# A nanobody interface on propanediol dehydratase

The target is propanediol dehydratase from Syntrophomonadaceae, possibly a single domain of it.

Target sequence: MRDLTAKETLSIVVCHEDGESARQLAEYASRGIEEEHMPVLLLPVATGNSIELARLACETSLLAVGVGIDQQGSISLTHFQMPADKPVLHAPSGSDTRKARLMGGNAARLYKRIPFIFE

Starting nanobody, numbered sequentially along the chain: QVQLQESGGGLVQAGGSLRLSCAAAGRGFTLIVVGWFRQAPGKEREFVGTMNLRRDSTYYADSVKGRFIISRDNAKNTVYLQMNSLKPEDTAVYYCAAVFINEDGTSARLYWGQGTQVTVSS

Predicted starting complex, target first:
Amino acid sequence: MRDLTAKETLSIVVCHEDGESARQLAEYASRGIEEEHMPVLLLPVATGNSIELARLACETSLLAVGVGIDQQGSISLTHFQMPADKPVLHAPSGSDTRKARLMGGNAARLYKRIPFIFE
Amino acid sequence: QVQLQESGGGLVQAGGSLRLSCAAAGRGFTLIVVGWFRQAPGKEREFVGTMNLRRDSTYYADSVKGRFIISRDNAKNTVYLQMNSLKPEDTAVYYCAAVFINEDGTSARLYWGQGTQVTVSS
Repeated sequence: MRDLTAKETLSIVVCHEDGESARQLAEYASRGIEEEHMPVLLLPVATGNSIELARLACETSLLAVGVGIDQQGSISLTHFQMPADKPVLHAPSGSDTRKARLMGGNAARLYKRIPFIFE
Repeated sequence: QVQLQESGGGLVQAGGSLRLSCAAAGRGFTLIVVGWFRQAPGKEREFVGTMNLRRDSTYYADSVKGRFIISRDNAKNTVYLQMNSLKPEDTAVYYCAAVFINEDGTSARLYWGQGTQVTVSS
């Protein structure tokens, strides 16, 4: 059996559209994850809404936690076991960097199974 | 660098079957996740199903569970979506999304295919 383990994917995965707005939000989500002492992998993509990107991110993550971010400022957080259309947390369009950082922290807290923090 | 191509779409009567293919071209990368999504005219793109090659698992949207089967050809970098008992509401452009890792496991990349049309007539 070929070993498909990728060291980088032993991380919470943040999948984001590759535009300036989504990239900036992804950077702040990454800071939130790192502040909770969890590794993060950024996965840029040309297009995608936050829900589908979060699904692909959690499937990629060996920690089974994914964050999706789109250019409209929507951010979704999900886990491998969630239904694909029902993220654990969903921020609609227009998220700012503070909300992105909180969502990153909550991605780490989801993995650790400790309570979320809200603004 | 990596190219994804969906194929196998077409026109079929309700109750019929089609098999879509998602083929990846490129060397030095290993496919680890495939997702199938679809977009009907005037609607948002919706999830159909995933295959996770590292967990050896599949997951399907409720609307297609029991009718659609994701499989792969171990000898090729190709994943299939077998669509059975097709209904007019399955009419859509179907896209595959694929995540690859490089051979030493240091990076991952996600690509979308360009889509293939499936039309189910009543």

All structures and effects on binding were computed predictions, not measurements.

## Facing the helix from Glu52 to Thr60

In trial 1, introducing p.Thr50Asn+p.Thr106Arg into the binder greatly decreased its predicted affinity. Thr50 in CDR2 had hydrogen-bonded to target Glu59, while Thr106 in CDR3 only grazed target Glu8. The variant could not be placed reliably on the target. Asparagine can also donate hydrogen bonds, but its different reach may have suited Glu59 poorly; the paired edits left the cause open.

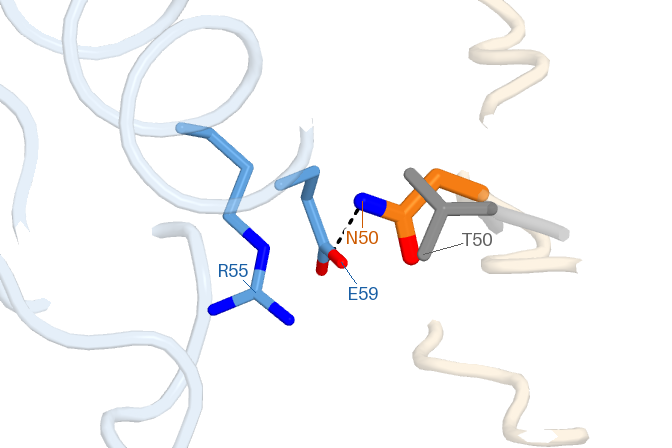
The p.Thr50Asn edit is shown with target Arg55 and Glu59, the old side chain in gray, the new in orange and target residues in blue. Dashes in these pictures mark polar contacts in a single prediction; some don't hold up in repeat predictions, and the text doesn't count them.

The p.Ala97Phe variant of trial 2 probably bound much less strongly than the starting design. Ala97 in CDR3 had rested against target Leu56, and with phenylalanine no dependable complex emerged. Both side chains are hydrophobic, so the likely problem was size: a ring may not fit where a methyl group already reaches the target.

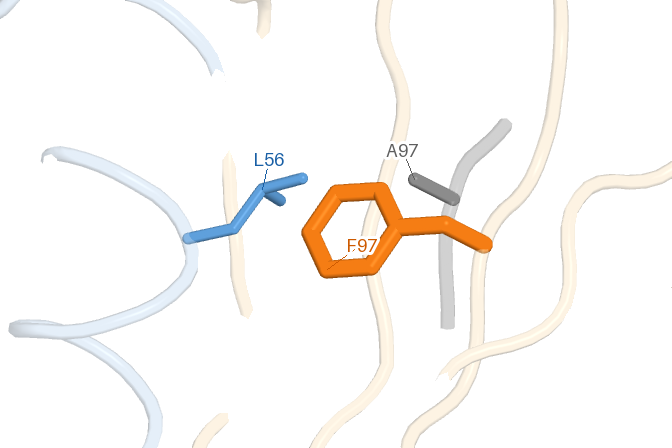
The p.Ala97Phe edit is shown with target Leu56.

Trial 3 evaluated p.Val99Ser+p.Gly105Gln, and the prediction was strongly unfavorable. In CDR3, Val99 had lain against target Thr60, and Gly105 had brushed target Ala6 and Glu8. The new binding mode was uncertain. Serine offers less nonpolar surface than valine, and replacing glycine restricts a loop's backbone, so either edit could have contributed.

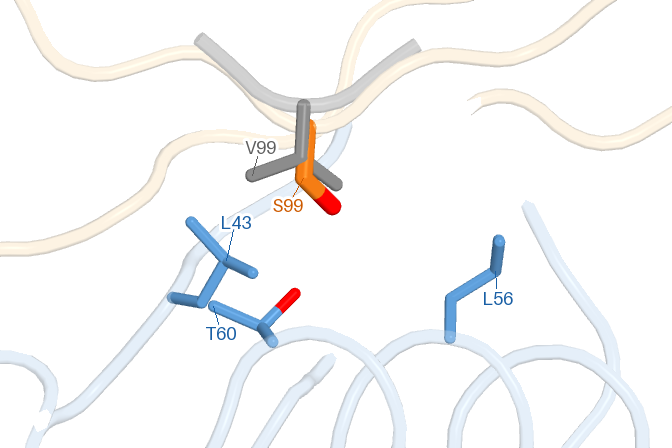
The p.Val99Ser edit, with the variant laid onto the earlier pose, is shown with target Leu43, Leu56 and Thr60.

In trial 4, p.Leu53Val+p.Val99Phe pushed predicted binding sharply downward, again leaving no trustworthy pose. The binder's Leu53 in CDR2 had made no steady target contact, which directed suspicion toward Val99 and its contact with Thr60. Position 99 may need a medium-sized hydrophobic side chain, although neither the smaller nor the larger replacement was tested alone.

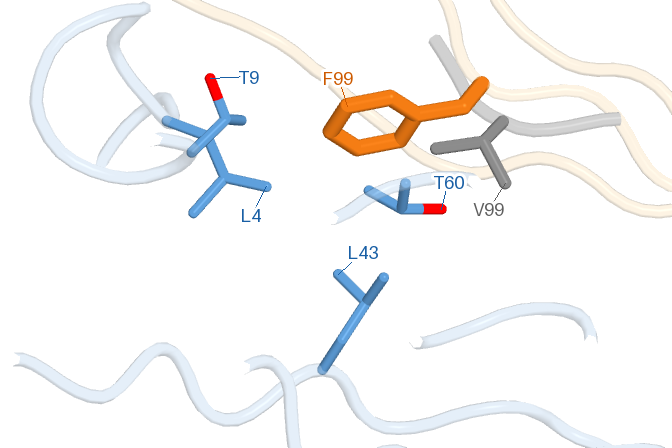
The p.Val99Phe edit is shown with target Leu4, Thr9, Leu43 and Thr60.

With p.Gly35Ala+p.Tyr59Ala, trial 5 gave what was likely a better binder than the starting design. Position 35 in CDR1 skimmed target Leu56 both before and after. In CDR2, Tyr59 had lain against target Pro83, whereas Ala59 found no steady partner. Elsewhere, binder Ile101 gained contact with target Leu4, while binder Phe37 lost Leu56 and Thr50 lost its hydrogen bond to Glu59.

These contacts did not readily explain the gain, though alanine may have steadied the backbone at position 35. Both edits were carried forward in the best design so far.

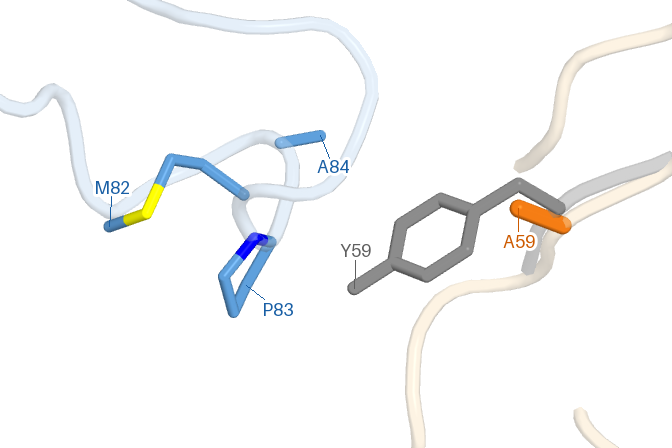
The p.Tyr59Ala edit is shown with target Met82, Pro83 and Ala84.

## Around Thr5, Glu59 and Phe80

In trial 6, p.Arg54Leu+p.Glu103Arg was predicted to be very unfavorable relative to the best design so far. Arg54 in CDR2 had contacted target Leu4 and Leu62 and hydrogen-bonded to Thr9 and the backbones of Thr5 and Thr60. Leucine, whose side chain cannot form such bonds, only brushed Thr5, Ala6 and Thr9. Position 103 in CDR3 had no steady partner with either charge.

The pose shifted, bringing binder Phe37 onto target Leu56, binder Arg55 from Phe80 to Leu62, and Val99 from Thr60 to Leu43. Binder Asn52 lost a hydrogen bond to Glu59. The new contacts apparently did not compensate for the losses, though the charge reversal may also have mattered.

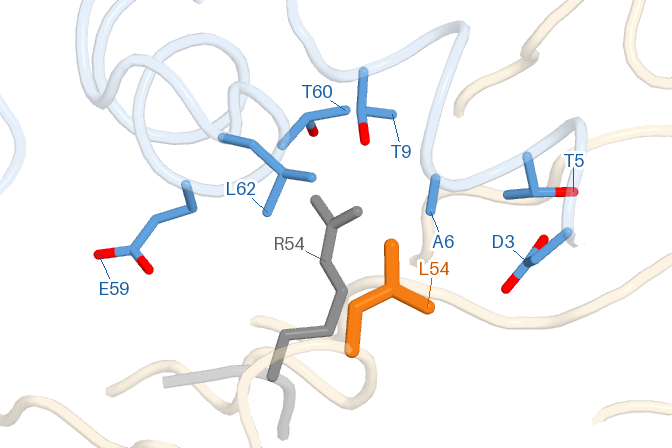
The p.Arg54Leu edit is shown with target residues including Thr5, Ala6, Thr9, Thr60 and Leu62.

In trial 7, introducing p.Arg54Leu+p.Ala59Arg increased predicted affinity over the best design so far. Leu54 again gave up arginine's hydrogen bonds, but now rested on target Thr5. Where Ala59 had lacked a partner, Arg59 formed a salt bridge with target Glu59, lay against Glu59 and Phe80, and hydrogen-bonded to the Phe80 backbone, despite the like charge of target Arg55 nearby.

As the pose shifted, binder Phe37 met target Leu56, Phe47 met target Arg55, and Thr50 settled against Glu59. The Asn52 hydrogen bond to Glu59 was lost, as were the contacts of Val99 with Thr60 and binder Ile101 with target Ala6.

Because Leu54 appeared in both trials 6 and 7, the contrast suggested that Arg59 helped, its long, positively tipped side chain suiting an acid beside an aromatic ring. Neither edit was isolated, and both were carried forward.

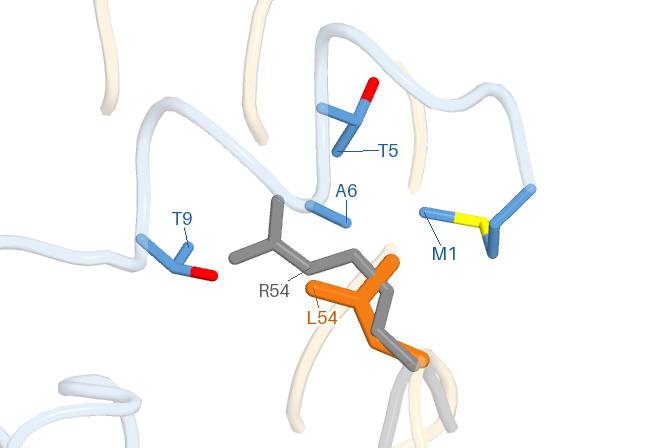
The p.Arg54Leu edit, with the old binder laid onto the new pose, is shown with target Met1, Thr5, Ala6 and Thr9.

The p.Ala35Leu+p.Arg59Asp variant of trial 8 probably bound far less strongly than the best design so far, and its placement was unreliable. Aspartate replaced the salt-bridging Arg59 with a charge expected to repel target Glu59. Leucine also added bulk at position 35, where alanine had just reached target Leu56, so crowding was another possible cause.

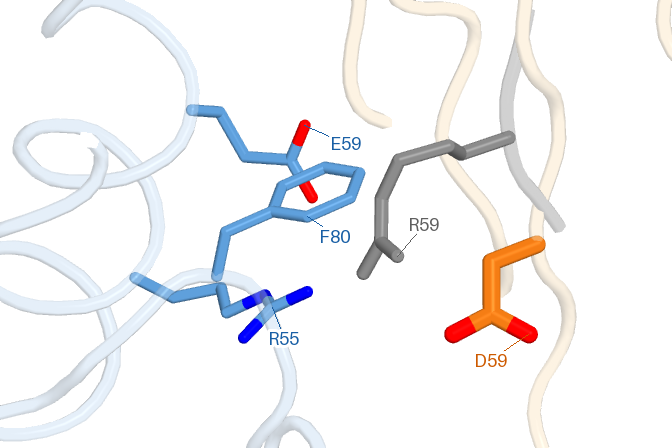
The p.Arg59Asp edit is shown with target Arg55, Glu59 and Phe80.

## The Leu43 strand and the Leu62 and Phe80 loops

Trial 9 evaluated p.Arg55Lys+p.Leu110Thr, and the computed effect was strongly unfavorable. The binder's Arg55 in CDR2 had lain against target Leu62 and hydrogen-bonded to its backbone. Leu110 in CDR3 had nestled among target Leu43, Val45 and Leu56, with a backbone-to-backbone hydrogen bond to Pro44. The variant had no convincing pose. Lysine kept the charge but not arginine's bonding geometry, and threonine was probably too short and polar for the hydrophobic patch.

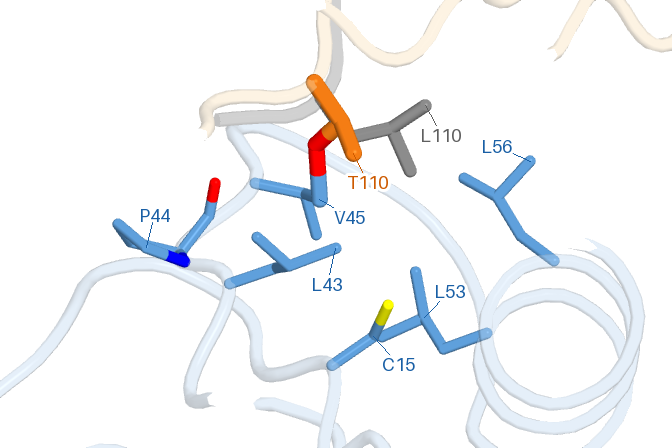
The p.Leu110Thr edit is shown with target residues including Leu43, Pro44, Val45 and Leu56.

In trial 10, p.Arg55Phe+p.Leu110Tyr drove modelled binding far below the best design so far, and no reliable complex formed. Phenylalanine's ring could not supply the hydrogen bond to target Leu62, while tyrosine may have been too bulky for the space between Leu43, Val45 and Leu56. Their effects could not be separated.

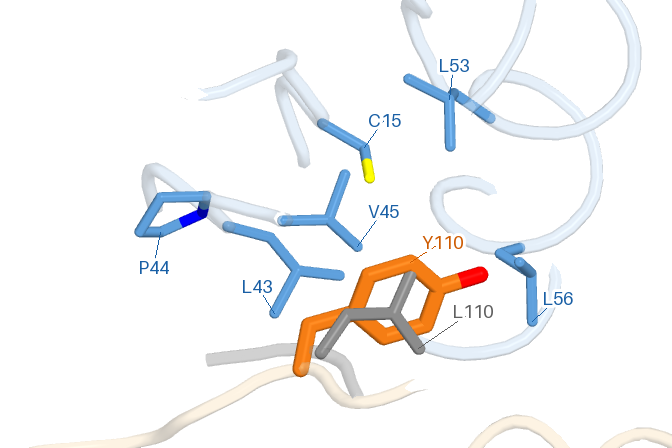
The p.Leu110Tyr edit, with the variant laid onto the earlier pose, is shown with target residues including Leu43, Val45 and Leu56.

With p.Arg55Leu+p.Arg59Leu, trial 11 likely gave a much poorer binder than the best design so far. Its position on the target was unresolved. Leucines preserved nonpolar surface but could not replace the salt bridge to target Glu59 or the hydrogen bonds to the Leu62 and Phe80 backbones, suggesting that this region needed polar partners.

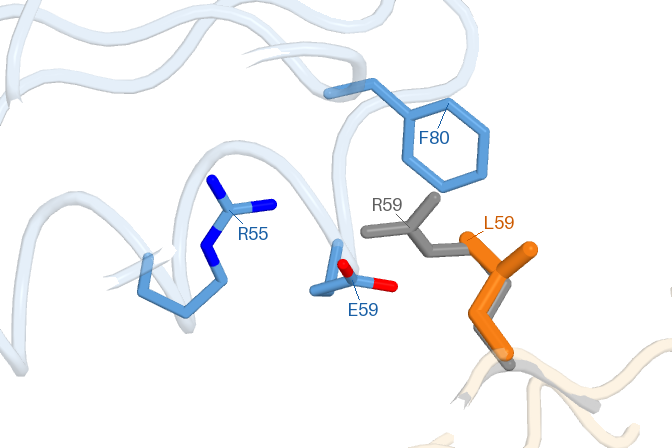
The p.Arg59Leu edit, with the variant laid onto the earlier pose, is shown with target Arg55, Glu59 and Phe80.

In trial 12, p.Arg59Trp alone was predicted to be very unfavorable, leaving no credible pose. Tryptophan offers a broad ring and a hydrogen bond donor, but no positive charge for target Glu59. This single edit supported the importance of Arg59 in this design, whether through charge, flexible reach toward Phe80, or both.

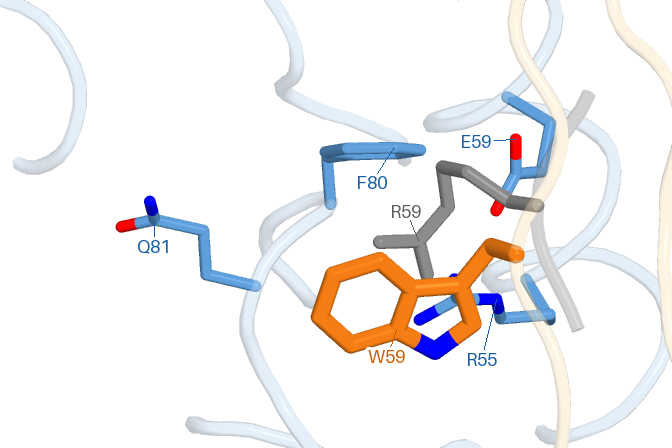
The p.Arg59Trp edit is shown with target Arg55, Glu59, Phe80 and Gln81.

## CDR3 and CDR1

In trial 13, introducing p.Arg109Ser left predicted affinity about unchanged, and the edit was not kept. Arg109 in CDR3 had formed a salt bridge with target Asp18 and lain along Pro44 and Val45; serine merely grazed Leu43 and Pro44. A salt bridge can contribute little when water competes for both charges, which may have been the case here.

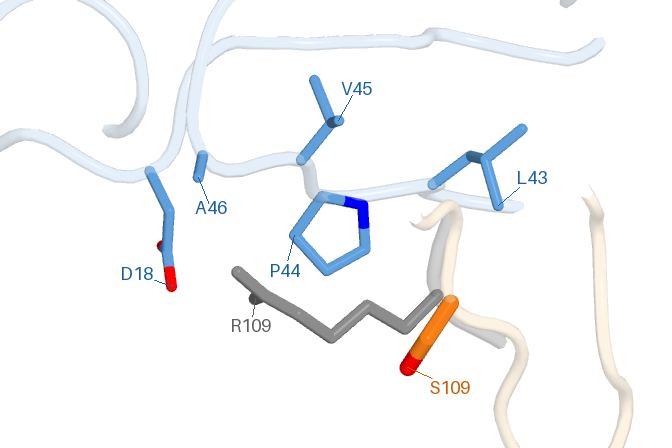
The p.Arg109Ser edit is shown with target Asp18, Leu43, Pro44, Val45 and Ala46.

The p.Leu110Pro variant of trial 14 probably bound much less strongly than the best design so far. Proline still contacted target Leu43 and Val45, but lost Leu56 and the backbone hydrogen bond to Pro44. Binder Phe37 and Ala97 also lost Leu56, and binder Arg55 no longer lay against Leu62. Proline lacks both a backbone NH and leucine's reach, so this single edit suggested that Leu110 anchored a wider area.

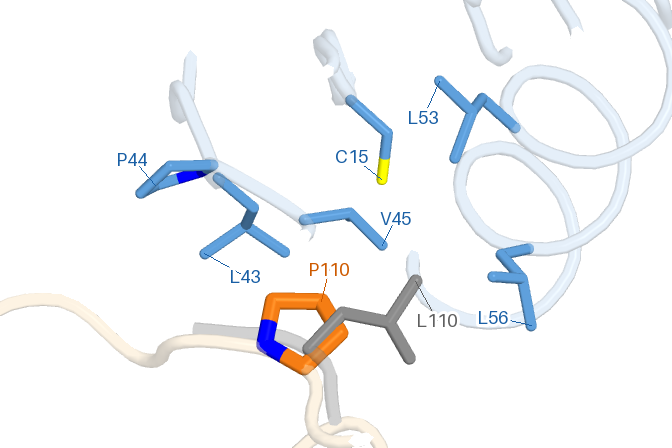
The p.Leu110Pro edit is shown with target residues including Leu43, Pro44, Val45 and Leu56.

Trial 15 evaluated p.Leu31Trp+p.Gly105Ser, and the prediction was strongly unfavorable. Position 31 in CDR1 had no steady target contact before or after, and Ser105 lost glycine's faint contact with target Glu8. Binder Glu103 reached target Met1, while Ala97 lost Leu56. Such modest changes hardly explained so large a drop; altered loop shape was one possibility.

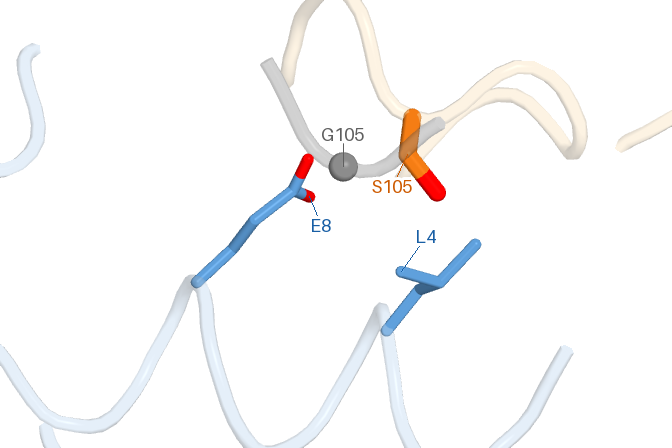
The p.Gly105Ser edit is shown with target Leu4 and Glu8.

In trial 16, p.Thr50Asp+p.Leu110Asn sent predicted binding steeply downward, with no dependable pose. Thr50 in the best design so far lay against target Glu59 and hydrogen-bonded to it, so aspartate risked placing two acids together. Asparagine resembles leucine in size, but its polar amide probably suited target Leu43, Val45 and Leu56 poorly.

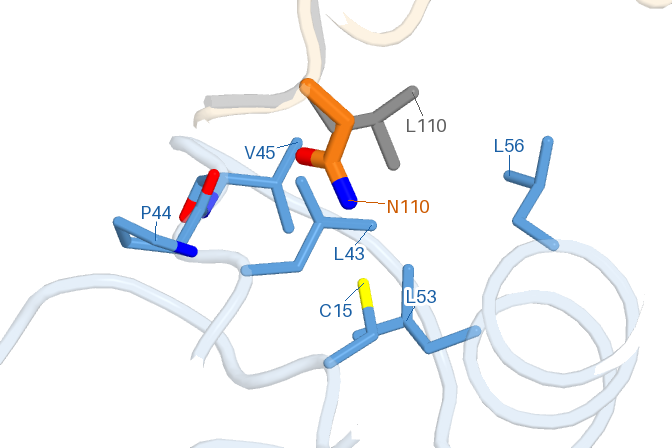
The p.Leu110Asn edit, with the variant laid onto the earlier pose, is shown with target residues including Leu43, Val45 and Leu56.

With p.Phe29Leu, trial 17 likely gave a better binder than the best design so far, and the edit was carried forward. Neither residue at this CDR1 position made steady contact with the target, so the contacts offered no explanation. The smaller side chain may have changed how the loop settled.

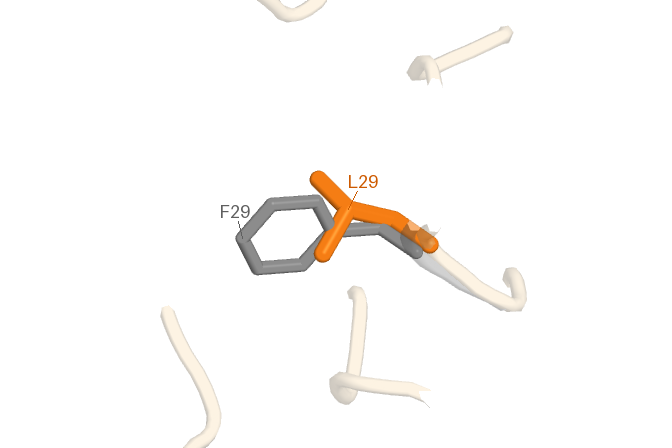
The p.Phe29Leu edit is shown, with no target residue close enough to be drawn.

In trial 18, p.Leu54Tyr+p.Leu110Lys was predicted to be very unfavorable relative to the best design so far, and the complex could not be modelled with confidence. Tyrosine enlarged the side chain that had rested on target Thr5. Lysine would have brought a charge into the hydrophobic patch occupied by Leu110, a plausible cost that this pair did not isolate.

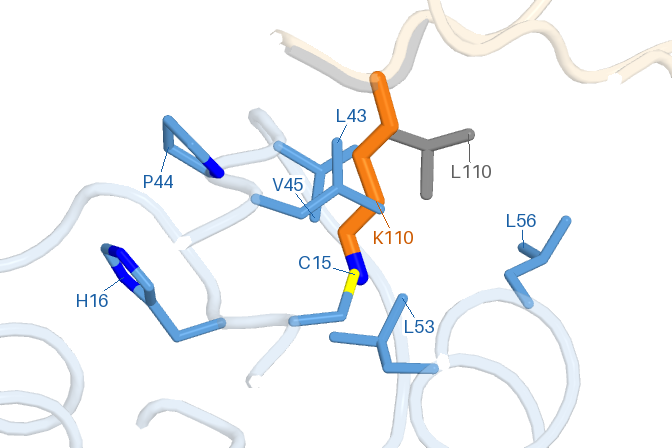
The p.Leu110Lys edit, with the variant laid onto the earlier pose, is shown with target residues including Leu43, Val45 and Leu56.

## The whole interface

The best design overall came from trial 17 and differed from the start by p.Phe29Leu+p.Gly35Ala+p.Arg54Leu+p.Tyr59Arg. It was predicted to bind far better than the start, with a confidently modelled interface.

Final sequence: QVQLQESGGGLVQAGGSLRLSCAAAGRGLTLIVVAWFRQAPGKEREFVGTMNLLRDSTRYADSVKGRFIISRDNAKNTVYLQMNSLKPEDTAVYYCAAVFINEDGTSARLYWGQGTQVTVSS

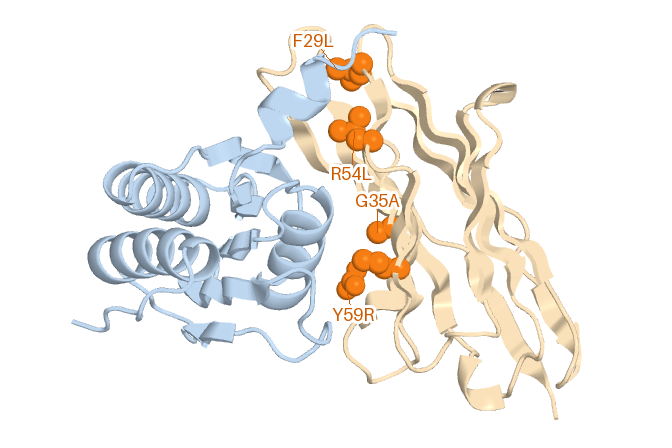
The final complex is shown with the target in pale blue, the binder in pale orange and the side chains that differ from the start as orange spheres.

The predictions favored a closely fitted hydrophobic center on target Leu43, Val45 and Leu56. That meant leucine at binder position 110, with its backbone bonded to Pro44, a small residue at 97 and probably valine at 99. Framework Phe37 and Trp112 also covered Leu56, and binder Arg45 paired with target Glu52, although these were never varied.

Beside that center, the predictions favored arginine at binder position 59, facing target Glu59 and Phe80. They also supported keeping Thr50 and Arg55, which were only edited in pairs. Arg109 appeared dispensable despite its salt bridge. Leu29, Ala35 and Leu54 belonged to the favored combination, though only Leu29 was tested alone.

The predictions argued against bulk at position 97, proline at 110 and tryptophan at 59. With less certainty, they also disfavored polar or aromatic side chains at 99 and 110, acids facing target Glu59, and replacing Gly105.